# Substitutions in a minibinder against a transglycosylase SLT domain-containing protein

The binder covered a mostly helical surface near the C-terminus of the target sequence, where nonpolar side chains lay among lysines and arginines. The target was a transglycosylase SLT domain-containing protein from Hyphomicrobiales, and the 87-residue binder engaged it mainly through helices 3 and 4.

Target sequence: MIAEAVAREARKQGVPEDLALAVAKVESSFNPMARSSAGAVGVMQILPRTARSLGHRGSIRDLFRPEVNIRYGVAYLRQGFLEAGPRWAVLRYHGGPNTRIHGPRTQGYATKVLAFANLPADGWIERGTVQLAMADVATAARFVQQ

Starting binder: MSKEEKKAEKALESFKKEVLKVLKKHGIKSVEDLINVKDEKRFQRAMAELEELTWEYIKAGSGRAQAMILMYLPDVAKFLKELQKKQ

In silico complex, binder last:
Amino acid sequence: MIAEAVAREARKQGVPEDLALAVAKVESSFNPMARSSAGAVGVMQILPRTARSLGHRGSIRDLFRPEVNIRYGVAYLRQGFLEAGPRWAVLRYHGGPNTRIHGPRTQGYATKVLAFANLPADGWIERGTVQLAMADVATAARFVQQ
Amino acid sequence: MSKEEKKAEKALESFKKEVLKVLKKHGIKSVEDLINVKDEKRFQRAMAELEELTWEYIKAGSGRAQAMILMYLPDVAKFLKELQKKQ
Repeated sequence: MIAEAVAREARKQGVPEDLALAVAKVESSFNPMARSSAGAVGVMQILPRTARSLGHRGSIRDLFRPEVNIRYGVAYLRQGFLEAGPRWAVLRYHGGPNTRIHGPRTQGYATKVLAFANLPADGWIERGTVQLAMADVATAARFVQQ
Repeated sequence: MSKEEKKAEKALESFKKEVLKVLKKHGIKSVEDLINVKDEKRFQRAMAELEELTWEYIKAGSGRAQAMILMYLPDVAKFLKELQKKQ
């Protein structure tokens, strides 16, 4: 079962099981054949170049195999988790390791993942995130295109 | 769809209804009509009240409800940009 494989790999690598399961649920609903328009593949929607940076030497086709995909997806999540815990892990997973400021879509993604993982959402959603989302609405309402 | 997802969808629908009530309080008939508001002070007051409403829903909401609201607002912005787009 793919969800059990995610949980098992998370335990093996020392990542909270619920966090890894939540990422896999949000990314693909545990579909090993999922592929995004940006080229992310498989259960955990890993980019081929991310897998390569983690040591993958096989083909892109190998990344559709659940055990392969999950190993690299959990390893990628682990990097962020070890840096700054579960919230950063999820933000980094979606927004990349070099992003310093996360917009509403990445914040919403992280909120969704943490909610599925039964991790506290209290106090981590900042009013500034709401202000940015509302500013985008206000700007769009005043947008004038030539 | 899980029970938690269904509850979060109901919270989003409640939020949308309250958004319309706030807009109507400020003489704005719908989300679409935000692009037509001429009075800048009235527009800014409406947006400030919507920000407060959004924050209250975020503070009170489950993580799933928070996520739905935070993903909905960028979709509204995108929709409004499309309405303004030159044909």

All structures and binding outcomes were computed predictions, and none was measured experimentally. Each round made substitutions in the template, the best binder so far. Substituted residues belonged to the binder, and their contact partners to the target.

## 1. p.Gly63Pro, p.Arg64Leu, p.Gln84Lys

In binder helix 4, Gly63 grazed target Thr111 and Ala121, Arg64 touched Phe116, and Gln84 hydrogen-bonded to the backbone of Ala141 and Phe143. If these substitutions were introduced, binding was predicted to improve greatly, and this variant became the template. Pro63 met target Ala121 and Asp122, Leu64 covered Lys112, Ala115 and Phe116, and Lys84 lay against Arg142 and Phe143. Broader packing plausibly helped, although this round did not separate the contributions.

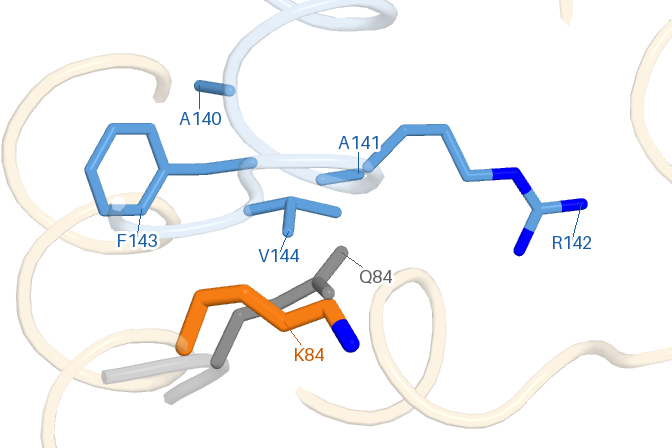
Binder p.Gln84Lys beside target Ala141, Arg142 and Phe143, with the old side chain gray, the new one orange and target residues blue. These views use one predicted model apiece and draw its polar contacts as dashes; the discussion ignores those that don't recur across predictions.

## 2. p.Glu51Gln, p.Glu52Trp, p.Leu64Asp

Binder Glu51 and Glu52 formed salt bridges with target Arg127, while Leu64 covered the Phe116 patch. Following the substitutions, the modelled binder bound far more weakly. Gln51 still touched target Gln131 and Met134, but Trp52 and Asp64 made no lasting contact. Losing both charge pairing and nonpolar packing probably hurt.

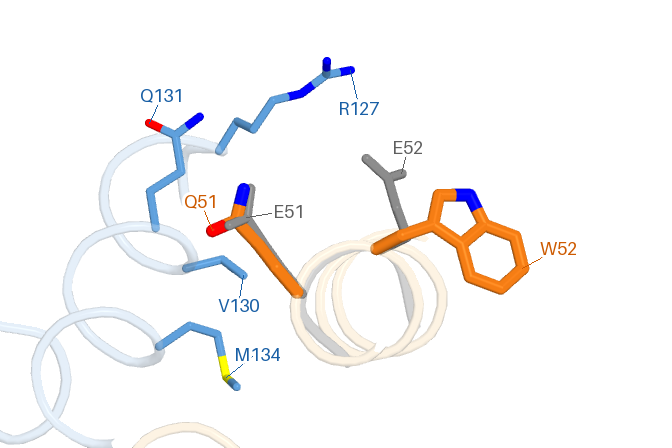
Binder p.Glu51Gln and p.Glu52Trp near target Arg127, Gln131 and Met134.

## 3. p.Trp55Leu, p.Lys84Gln

Binder Trp55 spanned target Glu126, Arg127 and Val130, and Lys84 touched Arg142 and Phe143. Computationally, the variant bound very unfavorably compared with the template. Leu55 no longer reached target Glu126, while Gln84 recovered its backbone hydrogen bonds. Those bonds apparently could not offset the reduced packing.

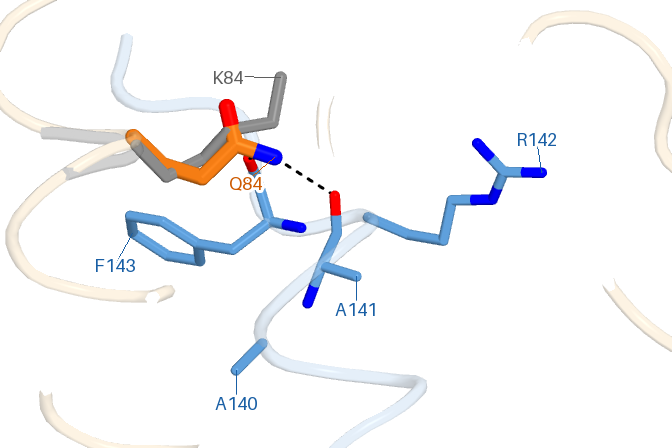
Binder p.Lys84Gln beside target Ala141, Arg142 and Phe143.

## 4. p.Phe43His, p.Ala67Asn

Binder Phe43 rested on target Ala138, Ala141 and Arg142, and Ala67 on Gly108, Thr111 and Lys112. With these substitutions, binding was expected to weaken greatly. No reliable bound arrangement emerged. Both replacements added polar groups, which may have been costly to bury.

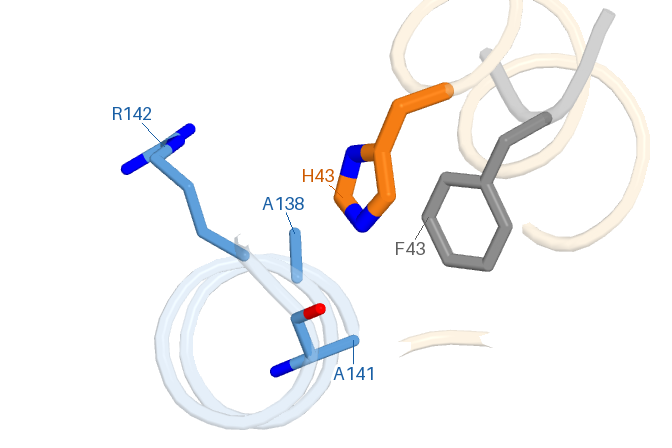
Binder p.Phe43His with target Ala138, Ala141 and Arg142.

## 5. p.Glu5Asp, p.Ile58Glu, p.Leu70Phe

Binder Glu5, in helix 1, touched target Phe116. Ile58 met Ile125 and Val130, and Leu70 sat among Pro104, Gly108, Ile125 and Thr129. Following the substitutions, predicted binding was far weaker, and the binder's placement became uncertain. Added charge or bulk near target Ile125 could have been responsible.

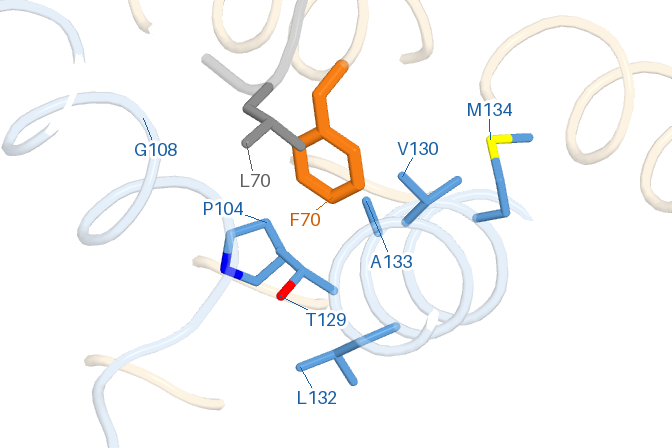
Binder p.Leu70Phe, overlaid on the template pose, near target Pro104, Gly108 and Thr129.

## 6. p.Phe43Leu, p.Ile58Asp

From helix 3, binder Phe43 covered the patch around target Ala138, and Ile58 touched Ile125 and Val130. Computationally, the variant bound much less favorably than the template and could not be placed reliably. As in round 5, an acid at position 58 probably suited its nonpolar neighbours poorly, although Leu43 may also have contributed.

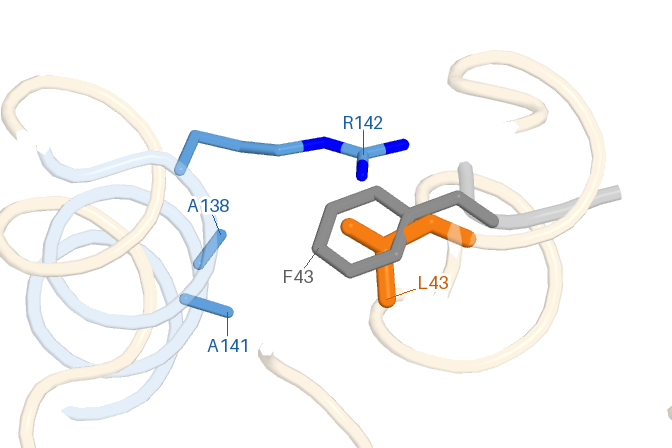
Binder p.Phe43Leu, overlaid on the template pose, near target Ala138, Ala141 and Arg142.

## 7. p.Glu5Gln, p.Phe43Leu, p.Met71Lys

Binder Glu5 touched target Phe116, Phe43 covered the Ala138 patch, and Met71 lay on Gly108 and Tyr109. If these substitutions were made, binding was predicted to weaken sharply. The binder shifted, Gln5 and Lys71 held no stable contacts, and Leu43 missed target Ala138. Reduced packing, or added positive charge near target Arg105 and Lys112, may explain the decline.

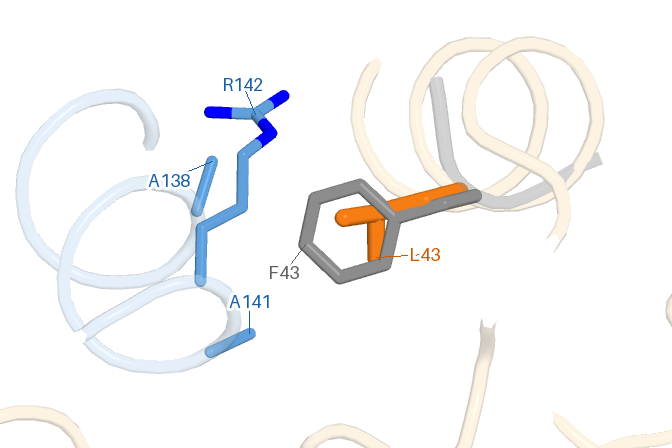
Binder p.Phe43Leu near target Ala138, Ala141 and Arg142, with the template overlaid on the new pose.

## 8. p.Pro63Gly, p.Leu73Arg

Binder Pro63 contacted target Ala121 and Asp122, and Leu73 contacted Ala133 and Met134. Following the substitutions, the modelled binder bound far more weakly, without a dependable pose. Arginine may have buried a charge, while glycine may have loosened helix 4.

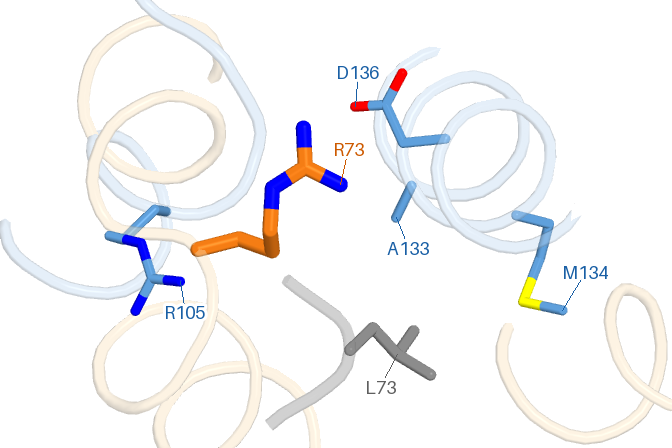
Binder p.Leu73Arg, overlaid on the template pose, near target Arg105, Ala133 and Met134.

## 9. p.Trp55Arg, p.Ile58Glu, p.Lys84Phe

Binder Trp55 and Ile58 together covered target Ile125 to Arg127 and Val130, while Lys84 met Arg142 and Phe143. Computationally, the variant compared very unfavorably with the template. Its contacts could not be assigned, but two charged side chains were probably poor partners for target Val130.

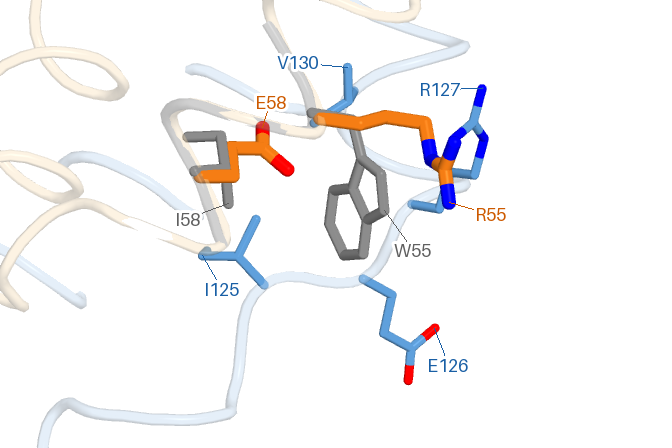
Binder p.Ile58Glu and p.Trp55Arg, overlaid on the template pose, near target Ile125, Arg127 and Val130.

## 10. p.Met47Ile, p.Leu70Ile

Binder Met47 touched target Val137 and Ala138, and Leu70 touched Pro104, Gly108, Ile125 and Thr129. With both isoleucines introduced, binding was predicted to improve, and this variant became the template. Ile47 exchanged target Val137 for Met134, and Ile70 exchanged Gly108 for Val130. Branching nearer the backbone may have fitted this helix face better, although neither substitution was tested alone.

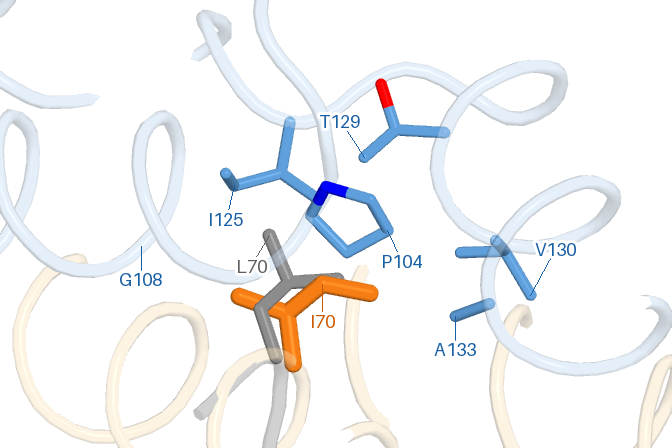
Binder p.Leu70Ile among target Pro104, Ile125, Thr129 and Val130.

## 11. p.Met71Phe, p.Pro74Gln

Binder Met71 lay on target Gly108 and Tyr109, and Pro74 on Arg105. Following the substitutions, predicted binding was much weaker. Phe71 traded target Tyr109 for Lys112, and Gln74 hydrogen-bonded to the Pro104 backbone. Binder Glu5 and Leu64 both lost target Phe116, suggesting that the local changes disturbed packing farther away.

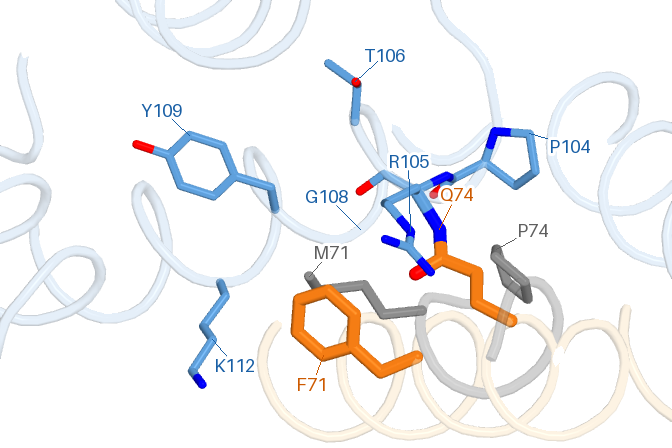
Binder p.Met71Phe and p.Pro74Gln near target Pro104, Arg105, Gly108 and Lys112.

## 12. p.Leu34Tyr, p.Ile70Leu, p.Asp75His

Binder Leu34, in helix 2, brushed target Val137, Ala141 and Arg142. Ile70 contacted Pro104, Ile125, Thr129 and Val130, and Asp75 paired with Arg105. Computationally, the variant bound far less favorably than the template. Tyr34 and His75 found no consistent partner, and Leu70 touched target Gly108 and Ile125. The lost salt bridge and thinner packing were both plausible causes.

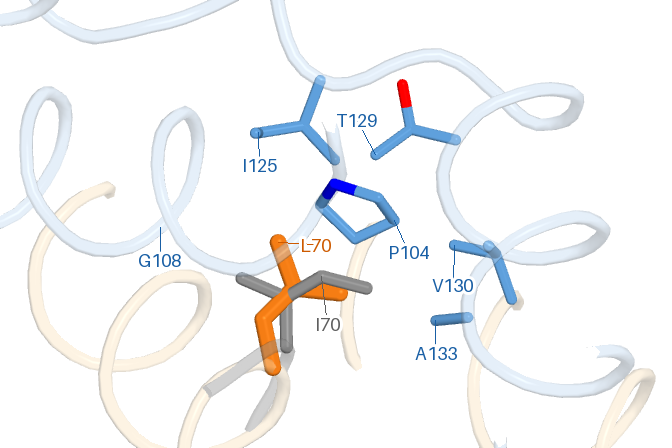
Binder p.Ile70Leu among target Pro104, Gly108, Ile125 and Val130.

## 13. p.Thr54Gln, p.Met71Val

Binder Thr54 touched target Val130, and Met71 touched Gly108 and Tyr109. If both were replaced, binding was expected to weaken greatly. No trustworthy complex emerged. Glutamine may have been too long for its site, or valine too short to replace methionine.

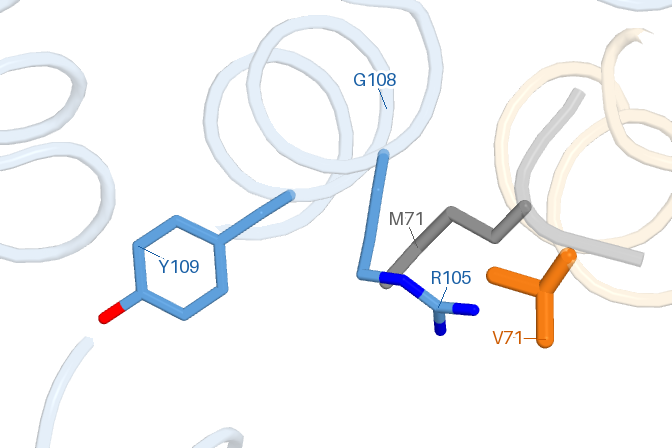
Binder p.Met71Val, overlaid on the template pose, near target Arg105, Gly108 and Tyr109.

## 14. p.Glu5Asp, p.Glu52Trp, p.Leu64Asp

Binder Glu5 and Leu64 shared target Phe116, while Glu52 paired with Arg127. Following the substitutions, the modelled binder bound far more weakly. Asp5 and Trp52 disengaged, and Asp64 only grazed target Ala115. As in round 2, lost packing and charge pairing probably mattered, here even with binder Glu51 retained.

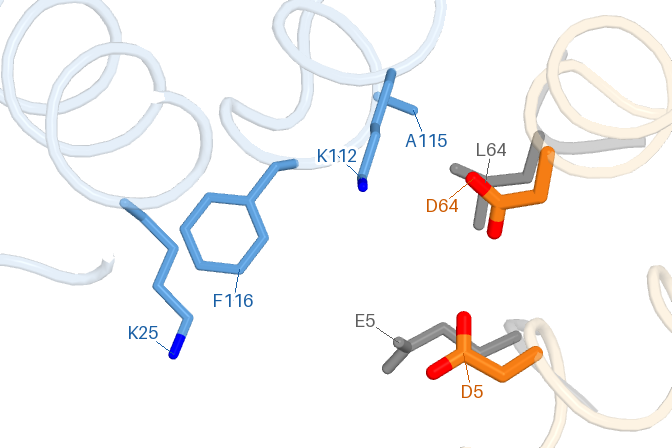
Binder p.Leu64Asp and p.Glu5Asp near target Lys25, Lys112, Ala115 and Phe116.

## 15. p.Leu50Ile, p.Glu51Gln, p.Gln66Tyr

Binder Leu50 touched target Met134, Glu51 bonded with Arg127 and Gln131, and Gln66 hydrogen-bonded to Asp122. Computationally, the variant compared very unfavorably with the template. Ile50 and Gln51 kept their packing partners, and Tyr66 met target Thr111 and Ile125. However, those polar bonds disappeared and binder Leu64 lost some packing, which probably outweighed the new contacts.

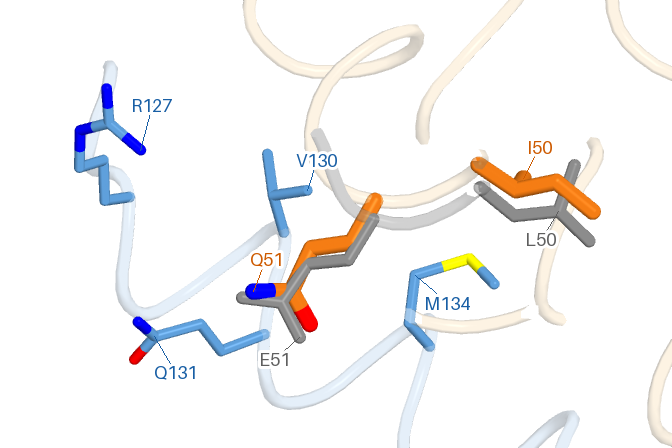
Binder p.Glu51Gln and p.Leu50Ile near target Arg127, Gln131 and Met134.

## 16. p.Leu34Phe, p.Glu52Val, p.Leu80His

Binder Leu34 skimmed the surface around target Ala141, Glu52 paired with Arg127, and Leu80 covered Ala140 and Ala141. With these substitutions, binding was predicted to weaken sharply, and the pose was unresolved. Removing an acid and placing histidine against alanines could each have contributed.

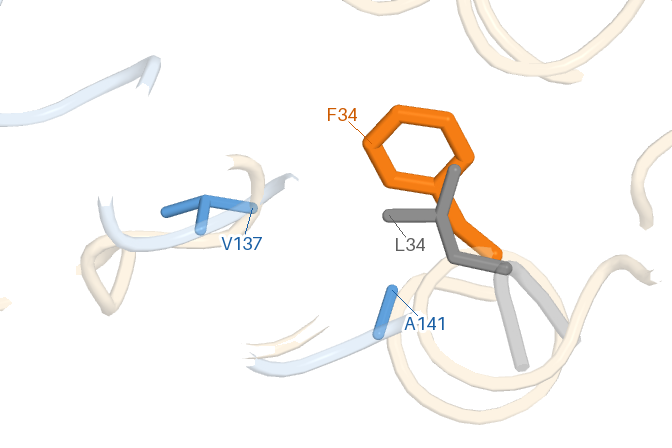
Binder p.Leu34Phe, overlaid on the template pose, near target Val137 and Ala141.

## 17. p.Lys7Glu, p.Leu64Arg

Binder Lys7 had no persistent target contact, whereas Leu64 covered Lys112, Ala115 and Phe116. Following the substitutions, predicted binding was weaker. Glu7 also lacked a partner, and Arg64 retained only target Phe116. Position 64 was therefore the likelier cause: like aspartate, arginine apparently could not match leucine's nonpolar packing.

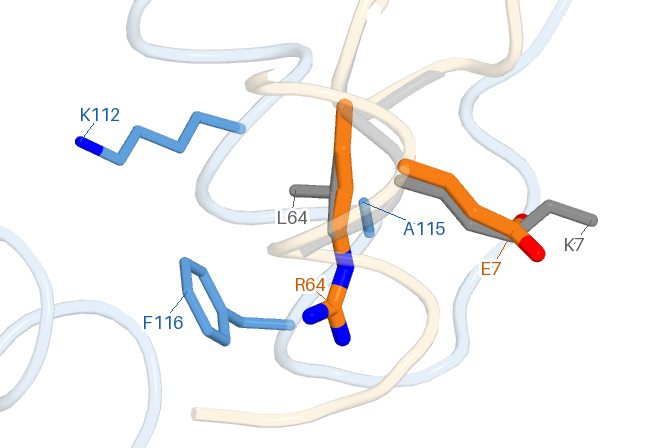
Binder p.Leu64Arg and p.Lys7Glu with target Lys112, Ala115 and Phe116.

## 18. p.Ile70Leu, p.Pro74Phe, p.Phe79Tyr

Binder Ile70 contacted target Pro104, Ile125, Thr129 and Val130, Pro74 touched Arg105, and Phe79 had no regular partner. Computationally, the variant bound much less favorably than the template. Leu70 kept only target Ile125, and neither Phe74 nor Tyr79 engaged steadily. Poorer packing along helix 4 was a likely reason.

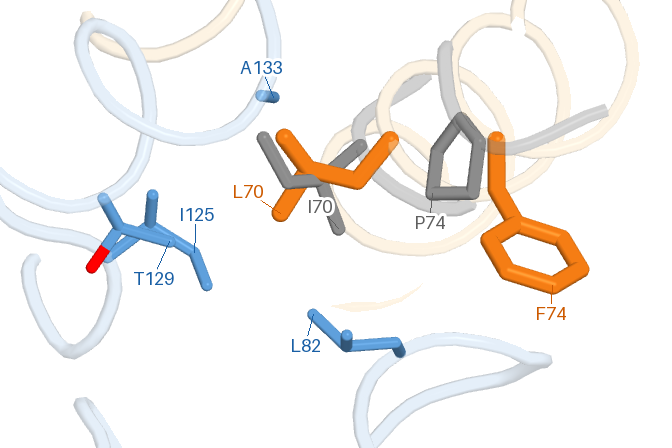
Binder p.Ile70Leu and p.Pro74Phe near target Ile125, Thr129 and Ala133, with the template overlaid on the new pose.

## Final design and target preferences

The best design came from round 10 and was predicted to bind far better than the start, with a confidently modelled interface. It carried p.Met47Ile, p.Gly63Pro, p.Arg64Leu, p.Leu70Ile and p.Gln84Lys.

Final binder: MSKEEKKAEKALESFKKEVLKVLKKHGIKSVEDLINVKDEKRFQRAIAELEELTWEYIKAGSPLAQAMIIMYLPDVAKFLKELKKKQ

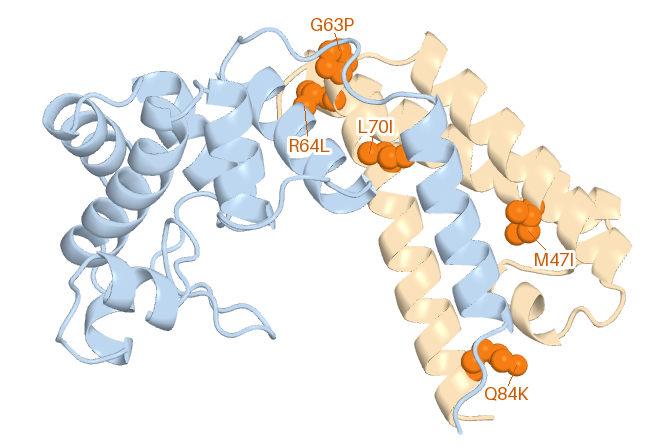
The final complex, with the target pale blue, the binder pale orange and side chains differing from the start as orange spheres.

Because substitutions always came in groups, preferences at single positions remained inferences. The predictions favored a nonpolar core, with binder Phe43, Ile47, Trp55, Ile58, Ile70, Leu73 and Leu80 covering the target from Ile125 to Arg142. Binder Leu64, a small Ala67 and a flexible Met71 suited the target helix from Gly108 to Phe116, while Pro63 met the adjoining loop and Lys84 lay against target Phe143.

Around this core, the predictions favored acids at binder positions 51 and 52 for target Arg127 and at 75 for Arg105, plus a hydrogen-bond donor at 66 for Asp122. They disfavored variants that removed these polar partners, put charges at binder positions 55, 58, 64, 71 or 73, or placed aromatic rings at 70, 71 or 74.